# Tuning an antibody Fv against a Brevibacterium DUF2795 protein

The surface covered by this antibody Fv was a patch of helices and adjoining loops on a DUF2795 domain-containing protein from Brevibacterium. It mixed aliphatic and aromatic side chains with serines and several arginines. All structures and outcomes here were computed, and none came from an experiment.

Target sequence: MDPVTRLELVRAISSAFGSTSVSSTQLIEAARTAHARKEVLETLSQVDPDASFRTVRDLWTVFPEMPVDV

Starting Fv: VH: QVQLQQSGTELVMPGASVKMSCKASGYTSTAYVIHWVKQRPGQGLEWIGSIFFLNRYTSHNEKFKGKATLTVDESSSTAYMQLSSLTSEDSAVYFCSRDDLLIDYETYWGQGTSVTVSS VL: DIVLTQSPAILSVSPGERVSFSCRASQNVDTNLHWYQQRTNESPRLIIKYASTLLSGIPSRFSGSGSGTDFTLSINSVESEDIADYYCQQDDGFVSTFGGGTKLELK

Structure prediction before any mutation:
């Protein structure tokens, strides 16, 4: 089983970003719309449901050990 | 060492279209976004839009929707911007920049493409 | 959309003076605010990221501060190579916004 990587995560959630801050719920919905594998959805489910993100790079504060790519 | 090489100077007629390129080179295994930025002579930087290389997700400054069309060719690591219906207001230098989303904020910039729309 | 407003439009200084550049965001951006330097006929260059983090190779006379909506770039003793236009910038990875810029020139 391949680990979730930052590359895979960003590919799955890119459509959630735009003109405002992004909630954890919006990240999950973007990943579902992108048909992300279950491990990506499980990883996003670990995020505080009240969290919000102003930039993609805020995710690396939440997932500092996530490998960049395989 | 990431490098961005942009296509050369364009001298064009009003009403025409121009397509410019931004080729990324150097070793990279990361997802990246190419941003396009306009700068008229003596004026500031104006963001046009961006394209995410891997899934072609695009974002546009509302001002440039319908003016700028962003595309990529993954096999050549090249991003393109086409400007349509050119007017003298489109005479500018156009920069591309690469943004690494996966580690830390770091940007790489092309040298710019000068477009002059004849009067 | 986030609007970044820079002031003043032009700073005229003598070498050795301390100068400050102002950037105001139309809404809270936390510390997601970056500073670029652009010398005449050059591409922009990132000098400060996340409001206050100096990029490698940028002289220590440059500093940044602020969070939320009010941000400042400072040069504590201006040198001739610092003559350039300075822009603040904010992005979320896909959408970017630049301020209008401040021109630093010699008296």
């Amino acid at each position: 089983m391949d680990p979730v990587t930052r590359l895979e995560l960003v590919r799955a959630i890119s459509s959630a970003f735009g003109s405002t801050s992004v909630s954890s719920t919006q990240l999950i919905e973007a990943a579902r719309t992108a048909h992300a594998r279950k491990e990506v959805l499980e990883t996003l489910s670990q995020v505080d449901p009240d969290a919000s993100f102003r930039t993609v790079r805020d995710l690396w504060t939440v997932f500092p050990e996530m490998p960049v790519d395989v | 060492q990431v490098q961005l090489q942009q296509s050369g100077t364009e001298l064009v007629m009003p009403g025409a279209s121009v397509k410019m390129s931004c080729k990324a080179s150097g070793y990279t295994s990361t997802a990246y976004v190419i941003h396009w930025v306009k700068q008229r002579p003596g004026q500031g930087l104006e963001w046009i839009g961006s394209i995410f290389f891997l899934n072609r997700y695009t974002s546009h400054n509302e001002k440039f929707k319908g003016k700028a069309t962003l595309t990529v060719d993954e096999s050549s690591s090249t991003a393109y911007m086409q400007l349509s219906s050119l007017t003298s207001e489109d005479s500018a230098v156009y920069f591309c920049s690469r943004d690494d989303l996966l580690i830390d904020y770091e940007t790489y910039w092309g040298q710019g493409t000068s477009v002059t729309v004849s009067s | 959309d986030i609007v970044l407003t820079q002031s003043p439009a032009i700073l005229s200084v003598s070498p050795g003076e301390r100068v400050s550049f102002s950037c105001r965001a139309s809404q809270n951006v936390d510390t997601n605010l970056h500073w670029y330097q652009q010398r005449t006929n050059e591409s922009p260059r990132l000098i400060i990221k996340y409001a206050s983090t100096l990029l490698s190779g940028i002289p220590s006379r440059f500093s940044g501060s602020g969070s939320g909506t009010d941000f400042t770039l400072s040069i504590n003793s201006v040198e001739s190579e610092d003559i350039a236009d300075y822009y603040c910038q904010q992005d979320d990875g896909f959408v970017s916004t630049f301020g209008g810029g401040t021109k630093l020139e010699l008296k």

Binder residues carry HC for the heavy chain or LC for the light chain, and unprefixed residues belong to the target. Numbering is sequential along each chain and follows no antibody scheme. Each design was built on, and compared with, the best one so far, the incumbent.

In the starting model, CDR-H2 lay along the helix bearing Leu7, Val10 and Ser14. CDR-H3 reached Arg6, Arg57, Trp60 and Val68, while the light chain met the loops around Gly18 and Arg54.

## HC L101Y

HC Leu101, in CDR-H3, hydrogen-bonded to Trp60 through its backbone. Replacing it with tyrosine was predicted to diminish binding. The new ring lay against Val56 and Arg57 and the backbone bond survived, but HC Leu54 lost Leu7, and HC Tyr57 lost Ser14 and Ser15. The extra bulk may have been accommodated at the expense of CDR-H2.

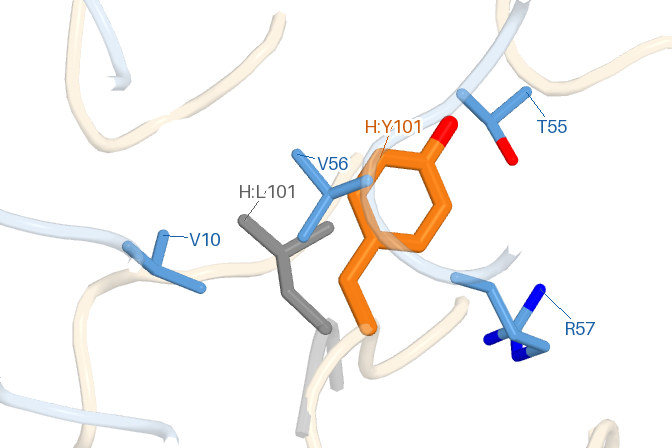
HC L101Y near Val10, Thr55, Val56 and Arg57, with the old side chain gray, the new one orange and target residues blue. The close-ups each come from a single predicted structure, whose polar contacts are dashed; some don't hold up in repeat predictions, and the text doesn't count them.

## HC S29A/D104R

HC Ser29, in CDR-H1, had no persistent target contact, and HC Asp104, in CDR-H3, only grazed Arg57. The predicted effect of the pair was negative. Neither new residue added a contact, and LC Asp92 lost its backbone hydrogen bond to Thr55. Putting a positive charge near Arg57 was a plausible cost, although the two changes were not separated.

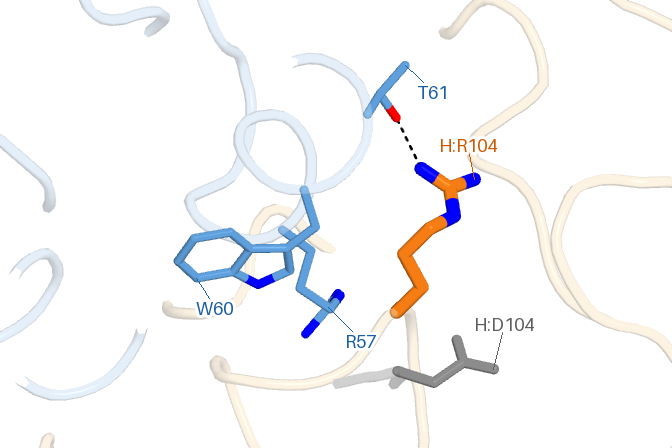
HC D104R beside Arg57, Trp60 and Thr61.

## HC S59Y

HC Ser59 sat in CDR-H2 without steadily engaging the target. Tyrosine here was expected to enhance affinity, and this design became the incumbent. HC Tyr59 hydrogen-bonded to the Ser14 backbone, and HC Leu101 picked up Val56, though HC Tyr57 let go of Ser14. The longer side chain apparently carried a hydroxyl across a gap that serine could not span.

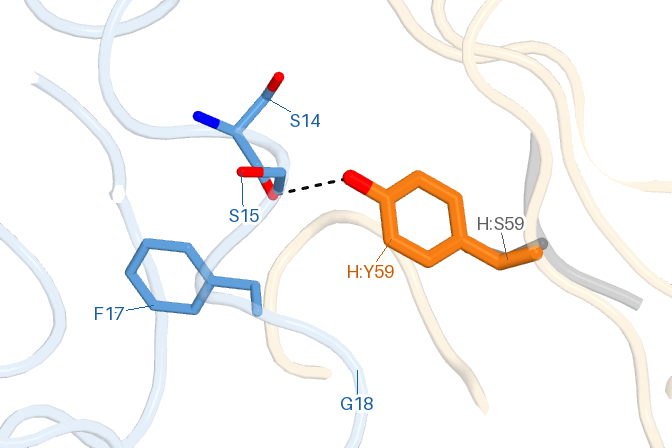
HC S59Y with Ser14, Ser15, Phe17 and Gly18.

## HC Y57Q

Nearby in CDR-H2, HC Tyr57 rested against Ser15. Glutamine left predicted binding essentially unchanged, so the tyrosine stayed. HC Gln57 kept the Ser15 contact and hydrogen-bonded to Ser14. In this pose, a polar amide seemed to serve the two serines about as well as a ring.

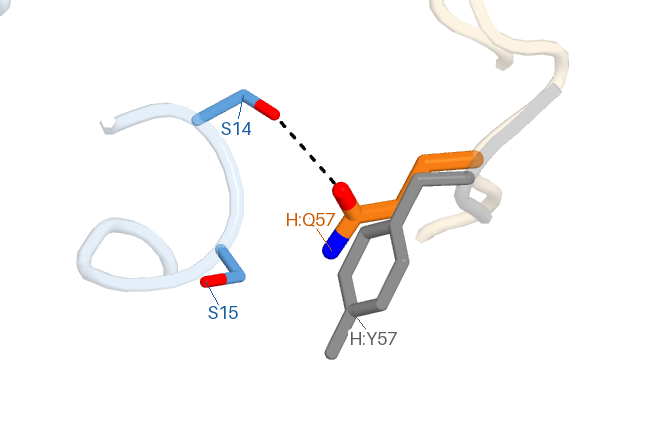
HC Y57Q next to Ser14 and Ser15.

## HC D104W

HC Asp104, at the fringe of Arg57, was now changed on its own. Tryptophan was expected to reduce affinity. The indole merely brushed Arg57 and Thr61, so the contacts explained little. Both replacements at this position removed a carboxylate, which may have complemented the basic surface or supported the CDR-H3 conformation.

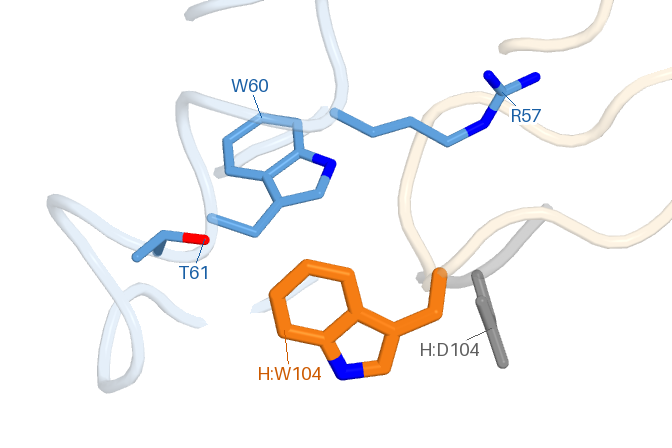
HC D104W alongside Arg57, Trp60 and Thr61.

## HC D99E with LC D92L

HC Asp99, in CDR-H3, formed a salt bridge with Arg57. LC Asp92, in CDR-L3, touched Phe17 and hydrogen-bonded to the Gly18 backbone, while its own backbone bonded to Thr55 and Val56. Together the changes were predicted to boost binding, and both joined HC S59Y in the incumbent.

The pose shifted. HC Glu99 kept the salt bridge, but LC Leu92 gave up the aspartate's contacts and only skimmed Arg54. HC Phe52 traded Val10 for Val56, and HC Leu54 settled onto Val10 and Ser14. HC Tyr59 now bonded to the Gly18 backbone, and LC Phe94 lay across Gly18, Ser19, Thr20 and Arg54. The gain probably came from this reseating, and neither change could be credited alone.

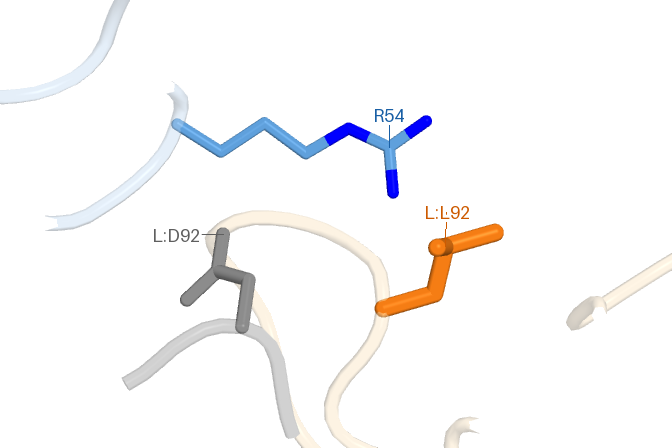
LC D92L near Arg54, with the old binder laid onto the new pose.

## HC L101F with LC L92F

HC Leu101 contacted Val56 and bonded to Trp60 through its backbone, while LC Leu92 lay just within reach of Arg54. With phenylalanine at both, the predicted effect was strongly negative. The complex could not be modelled in any reliable orientation, leaving no contacts to interpret. Crowding by the rigid rings was possible, but could not be assigned to either position.

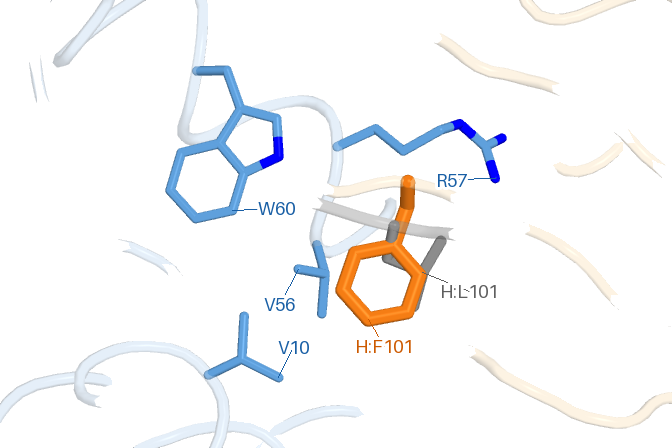
HC L101F with Val10, Val56, Arg57 and Trp60.

## HC E99R

This change reversed the charge of HC Glu99, the salt-bridge partner of Arg57. It was predicted to diminish binding sharply. HC Arg99 found no lasting contact and the pose moved, with HC Phe52 returning from Val56 to Val10 and HC Leu54 leaving Val10 and Ser14. Either acid had paired with Arg57, whereas a second arginine would likely be repelled.

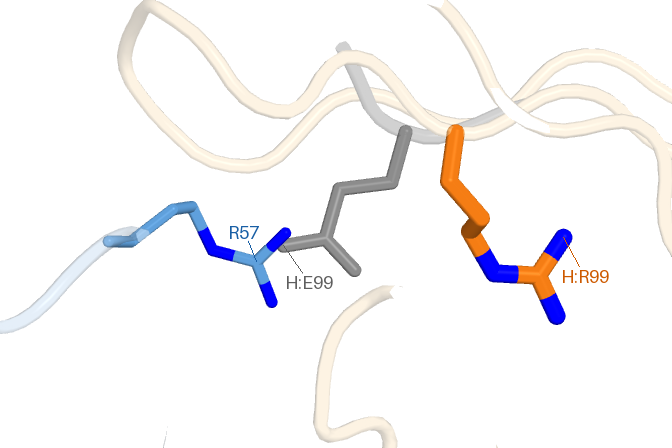
HC E99R and the target's Arg57.

## HC Y59S/L101F

HC Tyr59 lay against Gly18 and bonded to its backbone, and HC Leu101 engaged Val56 and Trp60. Restoring the serine while introducing phenylalanine was expected to reduce affinity greatly. HC Ser59 no longer held the target. HC Phe101 touched Val10, Val56 and Arg57 and kept the Trp60 bond, yet CDR-H2 slid back toward its earlier contacts. Losing the tyrosine's reach and enlarging the leucine could each have contributed.

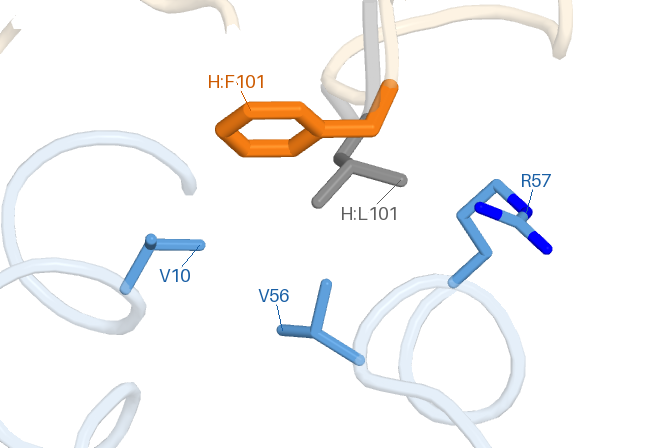
HC L101F among Val10, Val56 and Arg57.

## HC F52M/L102W

HC Phe52, in CDR-H2, contacted Ser14 and Val56. HC Leu102, in CDR-H3, nestled among Arg6, Leu7, Val10 and Val68, with a backbone bond to Arg6. A large negative effect was predicted for the pair. In a shifted pose, HC Met52 made only glancing contact with Val10 and Ser14, and HC Trp102 kept Arg6 and Val68 but lost Leu7 and Val10. The indole may have been too broad for that aliphatic patch, and methionine a poor substitute for a flat ring, but neither was tested alone.

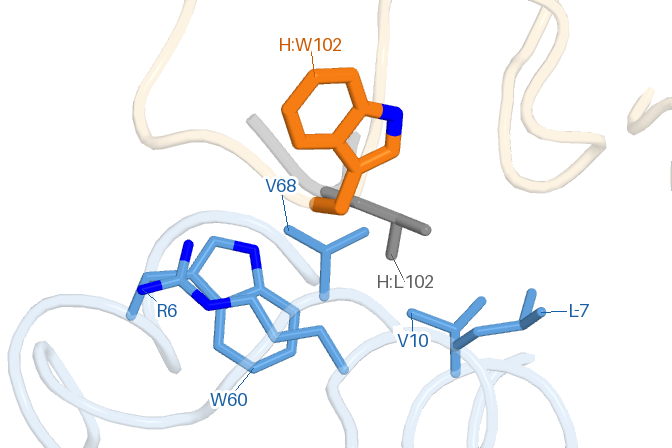
HC L102W with Arg6, Leu7, Val10, Trp60 and Val68.

## LC F94R

LC Phe94, in CDR-L3, spanned Gly18, Ser19, Thr20 and Arg54. Arginine in its place was predicted to diminish binding substantially. Only the Ser19 contact remained, while HC Phe52 lost Val56 and HC Asn55 lost its bond to the Phe17 backbone. A flexible cation presumably made a poor cover for a loop surface bordered by Arg54.

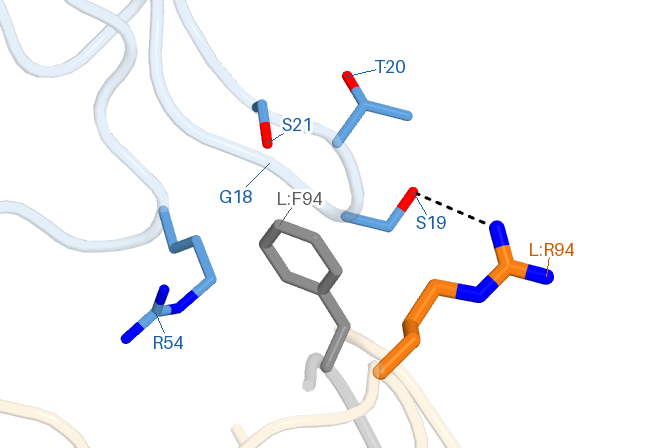
LC F94R near Gly18, Ser19, Thr20, Ser21 and Arg54.

## LC F94Y

The next design added just a hydroxyl to LC Phe94, the ring covering Gly18 through Thr20 and Arg54. This was expected to reduce affinity. LC Tyr94 left that site, touching Thr55 and bonding to the Val56 backbone. LC Tyr50 and LC Asp91 gained polar contacts with Arg57, but HC Phe52 lost Ser14 and Val56. Satisfying the hydroxyl may have drawn the ring out of a better position.

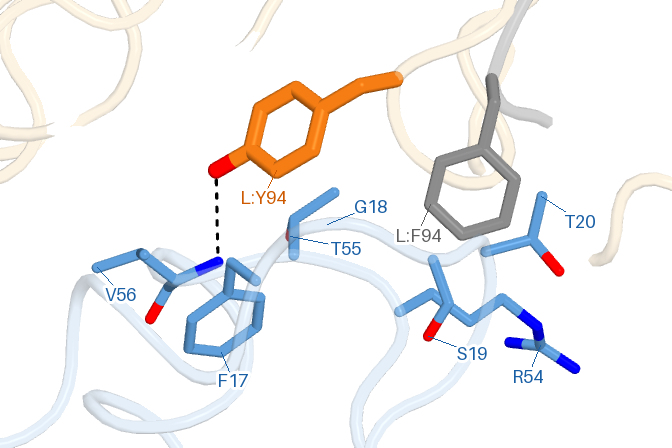
LC F94Y with Phe17, Gly18, Ser19, Thr20, Arg54, Thr55 and Val56.

## HC N55D

HC Asn55, in CDR-H2, leaned on Ser14 and hydrogen-bonded to the backbones of Ser14 and Phe17. Aspartate has nearly the same shape, and its predicted effect was strongly negative. HC Asp55 made no stable contact, and HC Tyr57 lost its bond to the Ser19 backbone. Asparagine can donate hydrogen bonds to backbone carbonyls and a charged carboxylate cannot, which likely accounted for the loss.

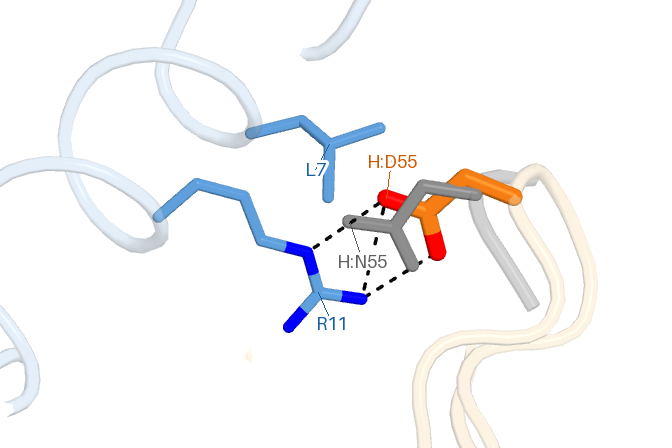
HC N55D with Leu7 and Arg11, the old binder laid onto the new pose.

## LC F94W

LC Phe94, still lying over the Gly18 loop and Arg54, was enlarged to tryptophan. Affinity was expected to be much reduced. The indole contacted Phe17, Gly18 and Val56 but abandoned Ser19, Thr20 and Arg54. HC Phe52 lost Val56, and HC Leu54 lost Val10 and Ser14. Like tyrosine, the larger ring moved toward Val56, perhaps competing with CDR-H2 for that surface.

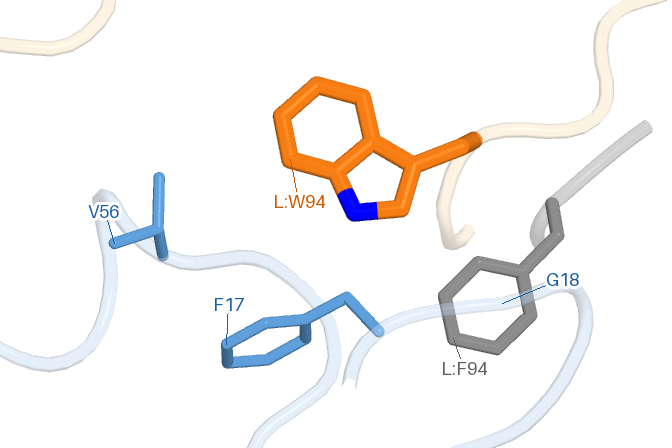
LC F94W beside Phe17, Gly18 and Val56, with the old binder laid onto the new pose.

## HC T30P

HC Thr30, in CDR-H1, made only marginal contact with Arg11. Proline was predicted to boost binding and was carried forward in the incumbent. Its ring settled against Leu7, HC Ile103 gained Val68, and HC Glu99 drew closer to Arg57, although HC Leu54 lost Arg11. A compact nonpolar ring suits a leucine, and proline may also have steadied the loop.

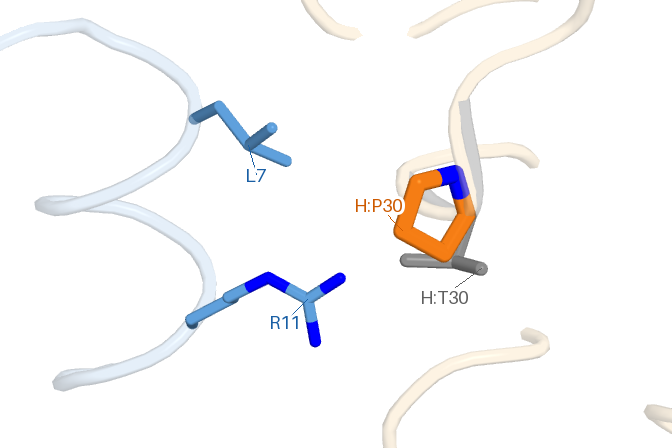
HC T30P near Leu7 and Arg11.

## LC F94Y on the HC Pro30 background

With HC Pro30 in place, LC Phe94 still covered Gly18, Ser19, Thr20 and Arg54. This time tyrosine was predicted to diminish binding markedly. It again bonded to the Val56 backbone, now touching Phe17 as well as Thr55, while HC Phe52 lost Ser14 and Phe17. The repeat supported the idea that relocating this ring disturbed CDR-H2.

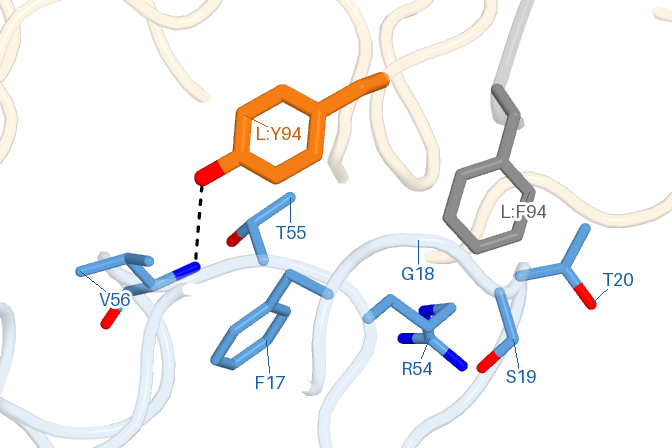
LC F94Y amid Phe17, Gly18, Ser19, Thr20, Arg54, Thr55 and Val56.

## HC Y27N

HC Tyr27, in CDR-H1, scarcely reached Asp69. The predicted effect of asparagine was large and negative, so the incumbent stood. HC Asn27 had no consistent target contact, HC Phe52 lost Phe17, and HC Leu54 and HC Asn55 no longer lay against Ser14. The faint Asp69 contact could hardly explain this. An aromatic here commonly supports the CDR-H1 fold, so the cost may have been indirect.

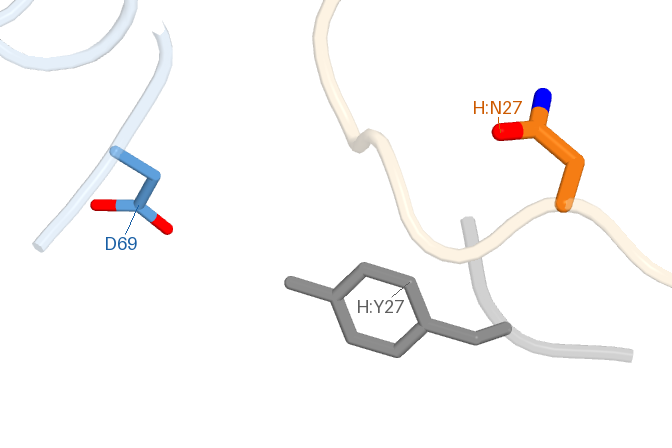
HC Y27N and the target's Asp69.

## What the target wants from a binder

The best design combined HC T30P/S59Y/D99E with LC D92L. It was predicted to bind far better than the starting Fv, with a confidently modelled interface.

Its sequence: VH: QVQLQQSGTELVMPGASVKMSCKASGYTSPAYVIHWVKQRPGQGLEWIGSIFFLNRYTYHNEKFKGKATLTVDESSSTAYMQLSSLTSEDSAVYFCSREDLLIDYETYWGQGTSVTVSS VL: DIVLTQSPAILSVSPGERVSFSCRASQNVDTNLHWYQQRTNESPRLIIKYASTLLSGIPSRFSGSGSGTDFTLSINSVESEDIADYYCQQDLGFVSTFGGGTKLELK

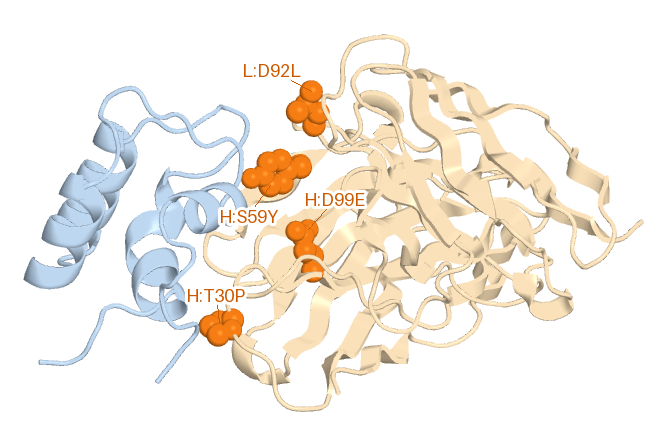
The whole final complex, with the target pale blue, the binder pale orange and side chains that differ from the start shown as orange spheres.

The predictions favored nonpolar side chains of modest size over Leu7, Val10, Val56 and Val68, supplied by HC Pro30, HC Leu54, HC Leu101 and HC Leu102, with HC Phe52 bridging Ser14, Phe17 and Val56. From Ser14 to Ser19, they favored neutral groups able to bond to the target backbone, particularly the amide of HC Asn55 and the long-reaching hydroxyl of HC Tyr59. HC Tyr57 also bonded there, and its exchange for glutamine was tested only in the earlier pose.

Arg57 called for an acid at HC position 99, where glutamate arrived together with LC Leu92. Over Gly18, Ser19, Thr20 and Arg54, phenylalanine at LC position 94 outperformed every alternative tried. HC Tyr27 and HC Asp104 appeared worth keeping despite their slight contact with the target.

The predictions argued against positive charge near Arg54 or Arg57, a carboxylate at HC position 55, and aromatic bulk at the tip of CDR-H3, though that bulk was tested alone only as HC L101Y. New local contacts were a poor guide when they came at the cost of CDR-H2's seat on the target helix.